The target was a carboxypeptidase regulatory-like domain-containing protein from Gemmataceae.

Target sequence: MMRLRWSVAALILMTAIGCGGGTNALDARTTVTGNVTLDGQPLPEGTISFDANDGAAPGNATIVNGAYKLEARPGKNIVKINSYKVDPKIKPSNDPIRPVDNRVNVIPKRYNVQSELTAEVGDKTSFDFSLSTKK

Starting minibinder sequence: DNFIKKEIQKIVAEEIEELIKERKEHNKFSGELFDLIAMVPSPKERAKKMEKLNELNKAFAKQFQEMVDILQEIAA

Structure prediction before any mutation:
Amino acid sequence: MMRLRWSVAALILMTAIGCGGGTNALDARTTVTGNVTLDGQPLPEGTISFDANDGAAPGNATIVNGAYKLEARPGKNIVKINSYKVDPKIKPSNDPIRPVDNRVNVIPKRYNVQSELTAEVGDKTSFDFSLSTKK
Amino acid sequence: DNFIKKEIQKIVAEEIEELIKERKEHNKFSGELFDLIAMVPSPKERAKKMEKLNELNKAFAKQFQEMVDILQEIAA
């Protein structure tokens, strides 16, 4: 029956004991907006997420002409940005053993799978990201 | 009486720990869905699926909150 450590469960229980309505804040969100550029140009299309790693789900949005709007958790969020485009130099293949998709993520890995982007959500709710394909 | 209440609080804490684990699994799956949606070629379909993902996350968060509230009221 001991499946989990105490710390997270104790935190939830402590907040509920202190205030009869305090448990309603477990998923409170702030509207966040901003603009994304890639090499100085507004990113035409893509996706963005803000993940506070606080037990709540990330805030997610699409990017349209650089602009995005989403509902994010307060605190330090790790931000991930992706944009997939067809690479005409890649010939697609439907080979079930070696399928080749000609869509590639034009956003460097340091901005998504290995993201170094952060945003401190609180009083500040507008975050712009100037991304570069060059280091 | 105090013994019984203490045993109920112990059981409630264990159930809350299980709910927290389920939320973690949901968020992991939700992140995998986000990654897949990012690869959808049609901008219209990508936006529609992203909106659906946010709706599912919101519904899960509401259900999680309600179950925690019930358990905490039992333990009070």
């Amino acid at each position: 029956m001991m499946r989990l450590r105490w710390s997270v469960a104790a935190l939830i229980l402590m907040t509920a004991i202190g205030c009869g309505g305090g448990t309603n804040a477990l998923d409170a969100r702030t509207t966040v907006t901003g603009n994304v550029t890639l090499d100085g140009q507004p990113l035409p299309e893509g996706t963005i997420s803000f993940d506070a790693n606080d037990g709540a789900a990330p805030g997610n949005a699409t990017i349209v002409n650089g602009a995005y709007k989403l509902e994010a958790r307060p605190g330090k969020n790790i931000v991930k940005i992706n944009s997939y485009k067809v690479d005409p130099k890649i010939k697609p293949s439907n080979d079930p053993i070696r399928p080749v998709d000609n869509r590639v993520n034009v956003i460097p890995k340091r901005y998504n799978v290995q993201s170094e982007l952060t945003a401190e959500v609180g009083d500040k709710t507008s975050f712009d990201f100037s991304l570069s394909t060059k280091k | 009486d105090n013994f019984i209440k203490k045993e109920i609080q112990k059981i409630v804490a264990e159930e809350i720990e299980e709910l927290i684990k389920e939320r973690k699994e949901h968020n992991k799956f939700s992140g995998e869905l986000f990654d897949l949606i990012a690869m959808v070629p049609s901008p219209k379909e990508r936006a529609k699926k992203m909106e659906k993902l946010n709706e599912l996350n919101k519904a899960f968060a509401k259900q999680f909150q309600e179950m925690v509230d019930i358990l905490q009221e039992i333990a009070a």

All structures were generated by modelling, and all effects on binding were predicted from those structures rather than measured.

## Round 1: positions 47 and 65

Bearing the substitutions alanine 47 to valine and glutamine 65 to leucine, the binder was predicted to bind about as strongly as the parent (the best design so far, here the starting one). In the second helix, Val47 rested against target Thr62, which alanine had only grazed. Leu65 kept target Leu26 and traded Asn24 for Thr23. Gains and losses elsewhere may have cancelled out, and the parent was retained.

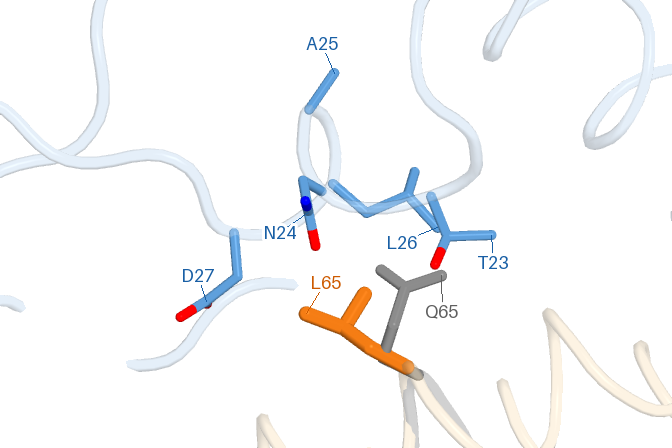
Glutamine 65 to leucine beside target Thr23 to Asp27, with the old side chain gray, the new one orange and target residues blue. These views use one predicted model apiece and draw its polar contacts as dashes; a bond that most other predictions lack is treated as absent in the text.

## Round 2: positions 38 and 41

Relative to the parent, alanine 38 to valine with proline 41 to glutamate made a far poorer predicted binder. Val38, in the first helix, still met target Thr47, Asn82 and Tyr84, but the pose moved and binder Phe34 lost Thr47 and Ile48. In the loop, Glu41 hardly reached target Arg103, where proline had nestled, and formed no salt bridge. Either substitution could have been responsible, and neither was kept.

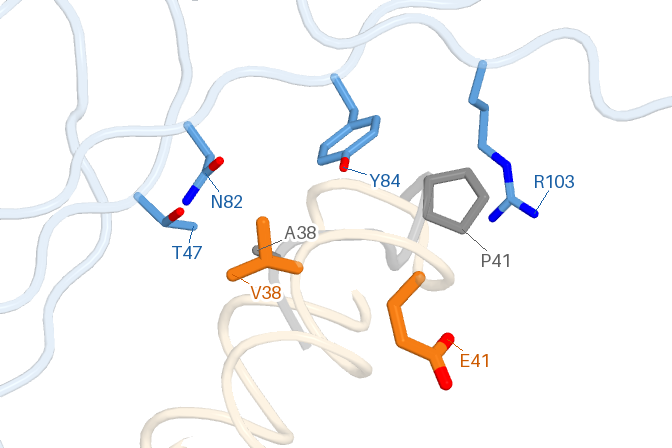
Alanine 38 to valine and proline 41 to glutamate, with target Thr47, Asn82, Tyr84 and Arg103.

## Round 3: position 23

The arginine 23 to glutamate variant was compared with the parent, and its predicted binding was far worse. From the first helix, arginine had lain against target Gly55 and hydrogen-bonded to its backbone. Glutamate scarcely reached it, and the pose shifted. Being shorter and unable to donate that bond, it probably removed an anchor, and it was dropped.

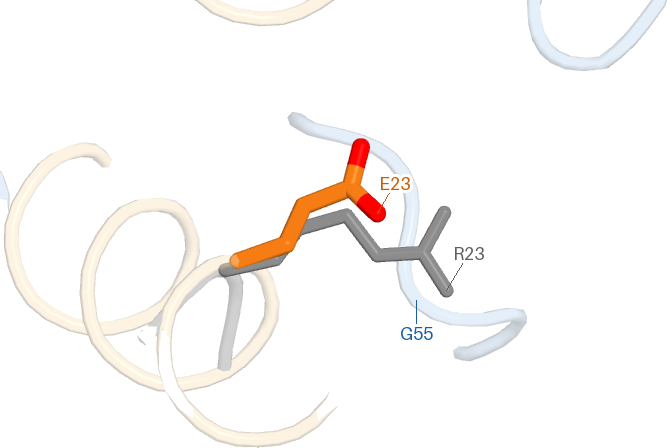
Arginine 23 to glutamate near target Gly55, with the old binder laid onto the new pose.

## Round 4: position 13

When alanine 13 was changed to glycine, predicted binding stayed about level. Neither residue made steady contact with the target from this part of the first helix. Glycine tends to loosen helices, but no cost was apparent, and the parent stood.

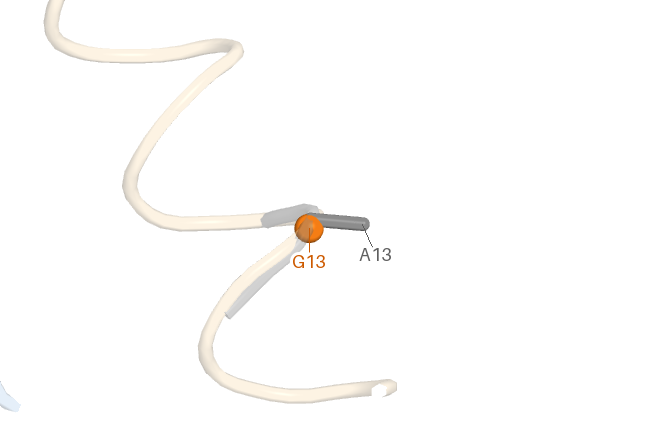
Alanine 13 to glycine in overlaid binders, with no target residue close enough to draw.

## Round 5: positions 38 and 69

For alanine 38 to valine with aspartate 69 to tyrosine, predicted binding was far lower. Position 69, in the second helix, had no steady target contact either way. Val38 kept only target Thr47, and as the pose shifted, binder Phe34 again lost Thr47 and Ile48. This repeat of round 2 suggested that branched valine fitted poorly, although it was never tested alone. The pair was discarded.

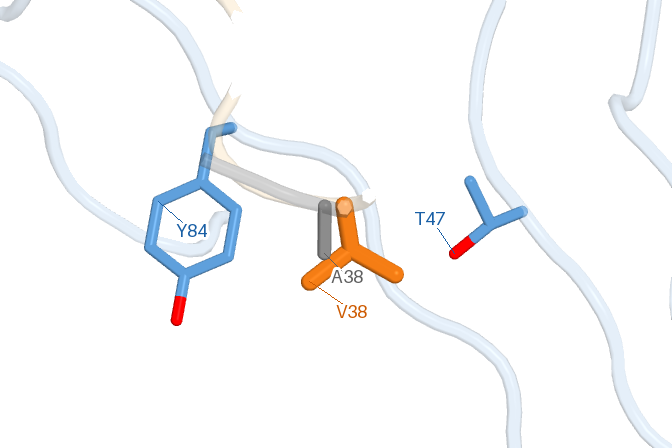
Alanine 38 to valine near target Thr47 and Tyr84, with the old binder laid onto the new pose.

## Round 6: positions 27 and 61

Bearing asparagine 27 to methionine and alanine 61 to leucine, the binder was predicted to bind less strongly. Met27, in the first helix, still touched target Ala57 but gave up asparagine's hydrogen bonds to the Gly55 and Ala56 backbone. Leu61, in the second, met Ala56 and Ala57 instead of Asp27. The pose moved, and binder Arg23 lost its bond to Gly55. Larger side chains may have crowded this target loop, and neither went forward.

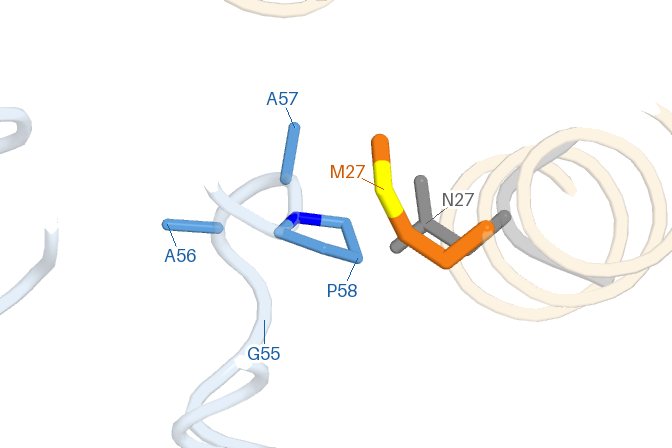
Asparagine 27 to methionine beside target Gly55 to Pro58, with the old binder laid onto the new pose.

## Round 7: position 27

Relative to the parent, asparagine 27 to leucine made a roughly equivalent predicted binder. Leucine also gave up the backbone hydrogen bonds, settling against target Gly55 and Ala57 in a shifted pose. Those bonds therefore seemed dispensable, and their loss alone was unlikely to explain round 6. The parent kept asparagine.

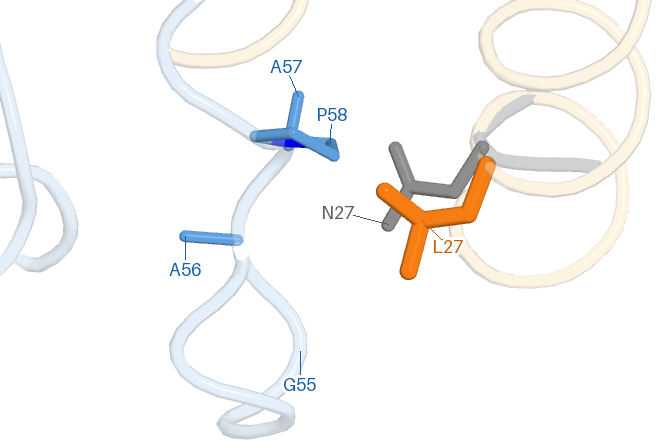
Asparagine 27 to leucine beside target Gly55 to Pro58, with the old binder laid onto the new pose.

## Round 8: position 72

The glutamine 72 to glutamate variant was judged about equal to the parent in predicted binding. The pose shifted, but this site late in the second helix had no steady target contact before or after. The new charge apparently had nothing to attract or repel, and it was not kept.

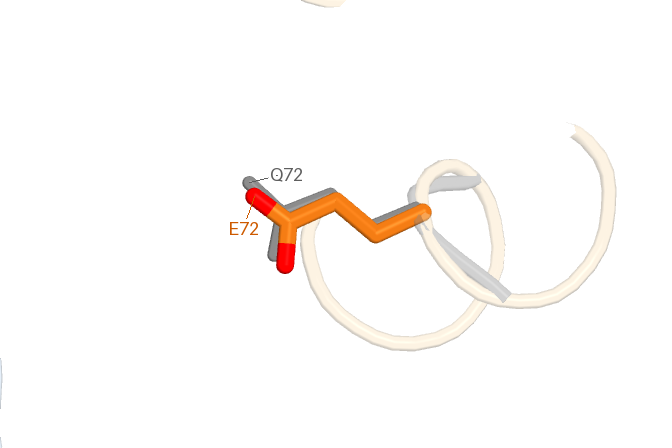
Glutamine 72 to glutamate in overlaid binders, with no target residue close enough to draw.

## Round 9: position 38

When alanine 38 was changed to arginine, predicted binding fell sharply. Alanine had fitted against the target strands at Thr47, Asn82 and Tyr84, whereas the variant could not be placed with confidence. A long, charged side chain probably had no room there, in keeping with the valine results. Alanine stayed.

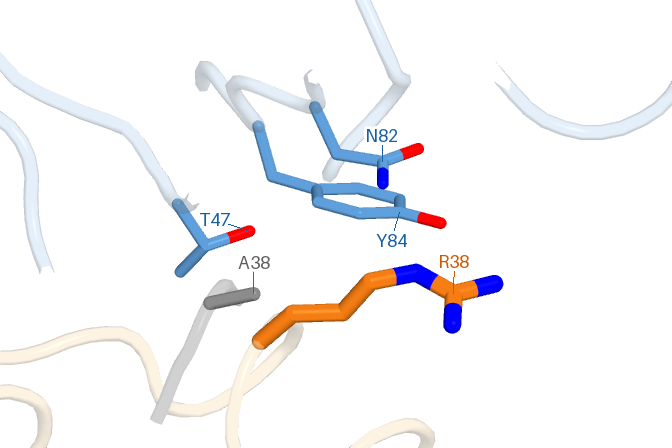
Alanine 38 to arginine, with target Thr47, Asn82 and Tyr84.

## Round 10: position 31

For glycine 31 to lysine, predicted binding was higher. Glycine had made no steady contact from the first helix, but lysine formed a salt bridge with target Asp51 and lay along Pro58. The pose shifted, and binder Asn27 gained a hydrogen bond to the target's Ala57 backbone. Lysine seemed well suited, with a charged tip for the acid and a hydrocarbon stem for the proline ring. This variant became the parent.

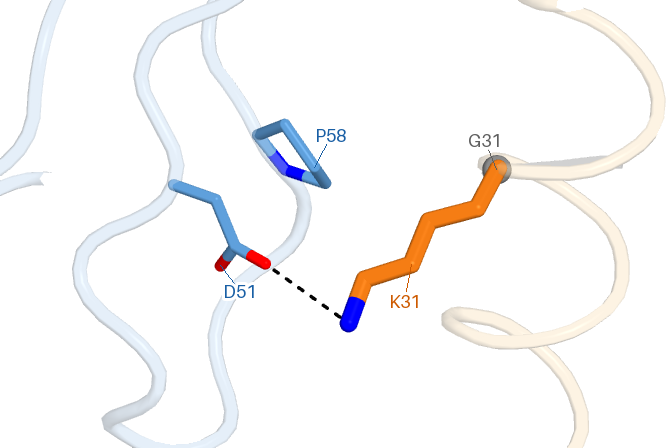
Glycine 31 to lysine, with target Asp51 and Pro58.

## Round 11: positions 17 and 27

Bearing glutamate 17 to isoleucine and asparagine 27 to serine, the binder was predicted to bind more strongly. Position 17, in the first helix, had no steady target contact in either form. Of asparagine's backbone bonds to target Gly55, Ala56 and Ala57, serine kept only that to Ala56. In the shifted pose, binder Arg23 lost its Gly55 bond and neared the like-charged target Arg73. The contacts did not explain the gain, and neither substitution could be credited alone. Both entered the new parent.

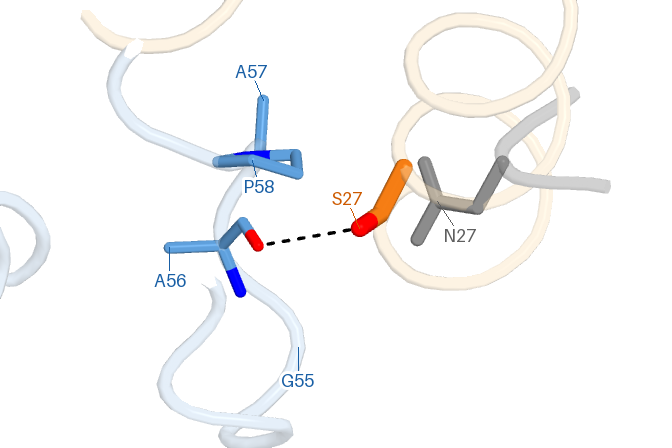
Asparagine 27 to serine beside target Gly55 to Pro58.

## Round 12: position 53

Relative to the parent, leucine 53 to phenylalanine made a poorer predicted binder. From the second helix, the ring pressed against target Asn60, which leucine had only brushed. However, binder Asn54 no longer lay against Asn60, and target Arg103 touched Met39 instead of Pro41. The added bulk may have displaced existing contacts, and leucine was retained.

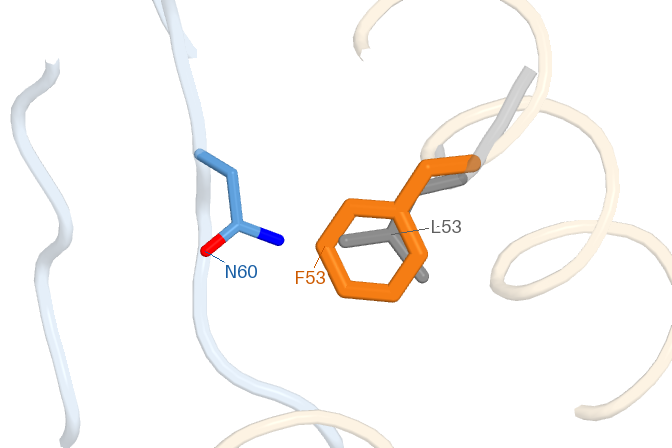
Leucine 53 to phenylalanine near target Asn60, with the old binder laid onto the new pose.

## Round 13: position 38

The alanine 38 to serine variant was judged about equivalent to the parent in predicted binding. Serine kept the contacts with target Thr47 and Asn82, hydrogen-bonded to both and also reached Tyr84. Its small size probably let it fit, while the cost of taking its hydroxyl out of water may have offset the new bonds. It was not adopted.

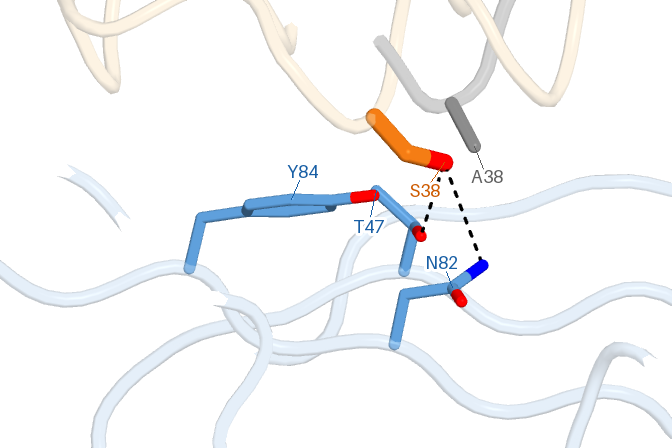
Alanine 38 to serine, with target Thr47, Asn82 and Tyr84.

## Round 14: positions 22 and 57

When glutamate 22 was changed to phenylalanine and asparagine 57 to lysine, predicted binding dropped steeply. In the first helix, Phe22 lost glutamate's contact with target Trp6. In the second, Lys57 still touched target Ala57 and bonded to the Pro58 backbone, but sat near the positive Arg29. Binder Asp35 lost its salt bridge with target Lys80, and Asn54 its bond to the Asn60 side chain. Charge repulsion may have contributed, though the effects could not be separated. Neither was kept.

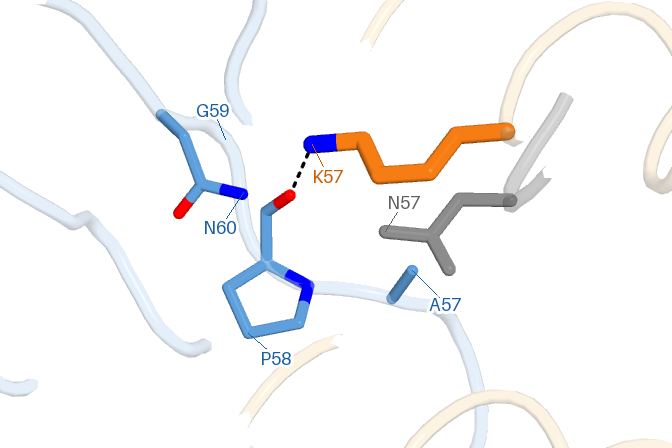
Asparagine 57 to lysine beside target Ala57 to Asn60.

## Round 15: positions 24 and 54

For lysine 24 to serine with asparagine 54 to arginine, predicted binding was much lower. Position 24, in the first helix, only skimmed target Gly55 either way. In the second, Asn54 had bonded to both the backbone and side chain of target Asn60. Arginine bonded to the backbones of Asn60 and Lys69 but lost the close side-chain pairing. The Asp35 salt bridge and Pro41 contact also disappeared. Arginine's length was the likelier cause, though it was not isolated, and the parent stood.

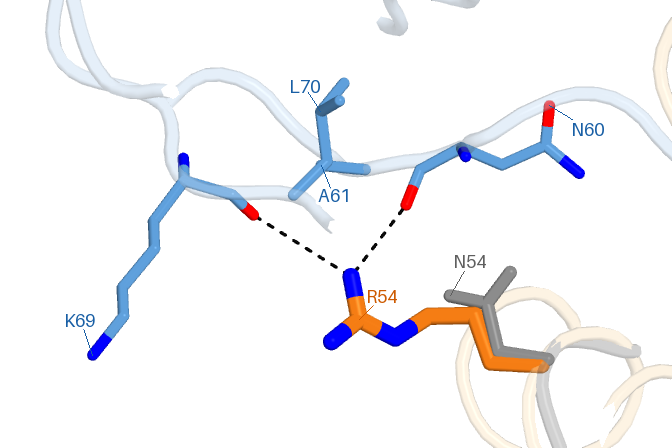
Asparagine 54 to arginine near target Asn60, Ala61, Lys69 and Leu70, with the old binder laid onto the new pose.

## Round 16: positions 41 and 50

Bearing proline 41 to leucine and methionine 50 to glutamate, the binder was predicted to bind far less strongly. No reliable pose emerged. Pro41 had touched target Arg103, while Met50, in the second helix, had spread across Thr47, Asn60, Ala61 and Thr62. Burying a charge there or relaxing the proline loop could each have done harm, and both substitutions were discarded.

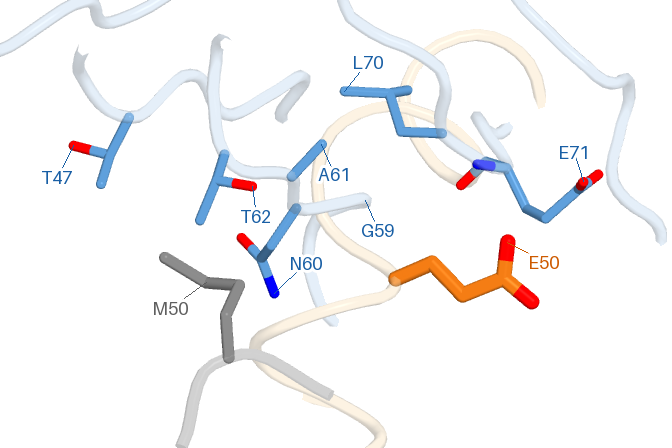
Methionine 50 to glutamate near target Thr47 and Gly59 to Thr62, with the variant laid onto the parent's pose.

## The final design

The best design came from round 11 and carried glycine 31 to lysine, glutamate 17 to isoleucine and asparagine 27 to serine. Its predicted binding was far better than the starting binder's, and its interface was modelled with confidence.

Final sequence: DNFIKKEIQKIVAEEIIELIKERKEHSKFSKELFDLIAMVPSPKERAKKMEKLNELNKAFAKQFQEMVDILQEIAA

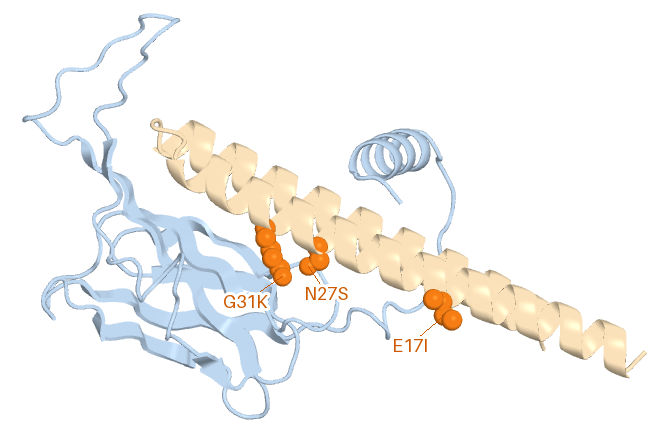
The final complex, with the target pale blue, the binder pale orange and the side chains that differ from the start as orange spheres.

## What the target wanted

The predictions favored a close fit against the target's strands. Binder Phe34 and Met50 supplied nonpolar surface around target Thr47 and Asn60, Asn54 hydrogen-bonded to Asn60, and position 38 suited a small residue, alanine or serine. Around them, binder Lys31, Asp35 and Arg46 paired with target Asp51, Lys80 and Glu45, with Lys31 the only gain traced to a single substitution. Arginine was preferred to glutamate at 23, beside target Gly55, while 27 accepted asparagine, leucine or serine. Binder Phe64, Gln65 and Val68 gathered around target Leu26.

The predictions disfavored arginine at 38, glutamate at 23 and phenylalanine at 53. Paired substitutions argued less firmly against valine at 38, glutamate at 50, long positive side chains at 54 and 57, and replacing Pro41. Extra contacts did not reliably improve predicted binding, and the clearest gain came from giving an unused position a side chain that matched the charge and surface opposite it.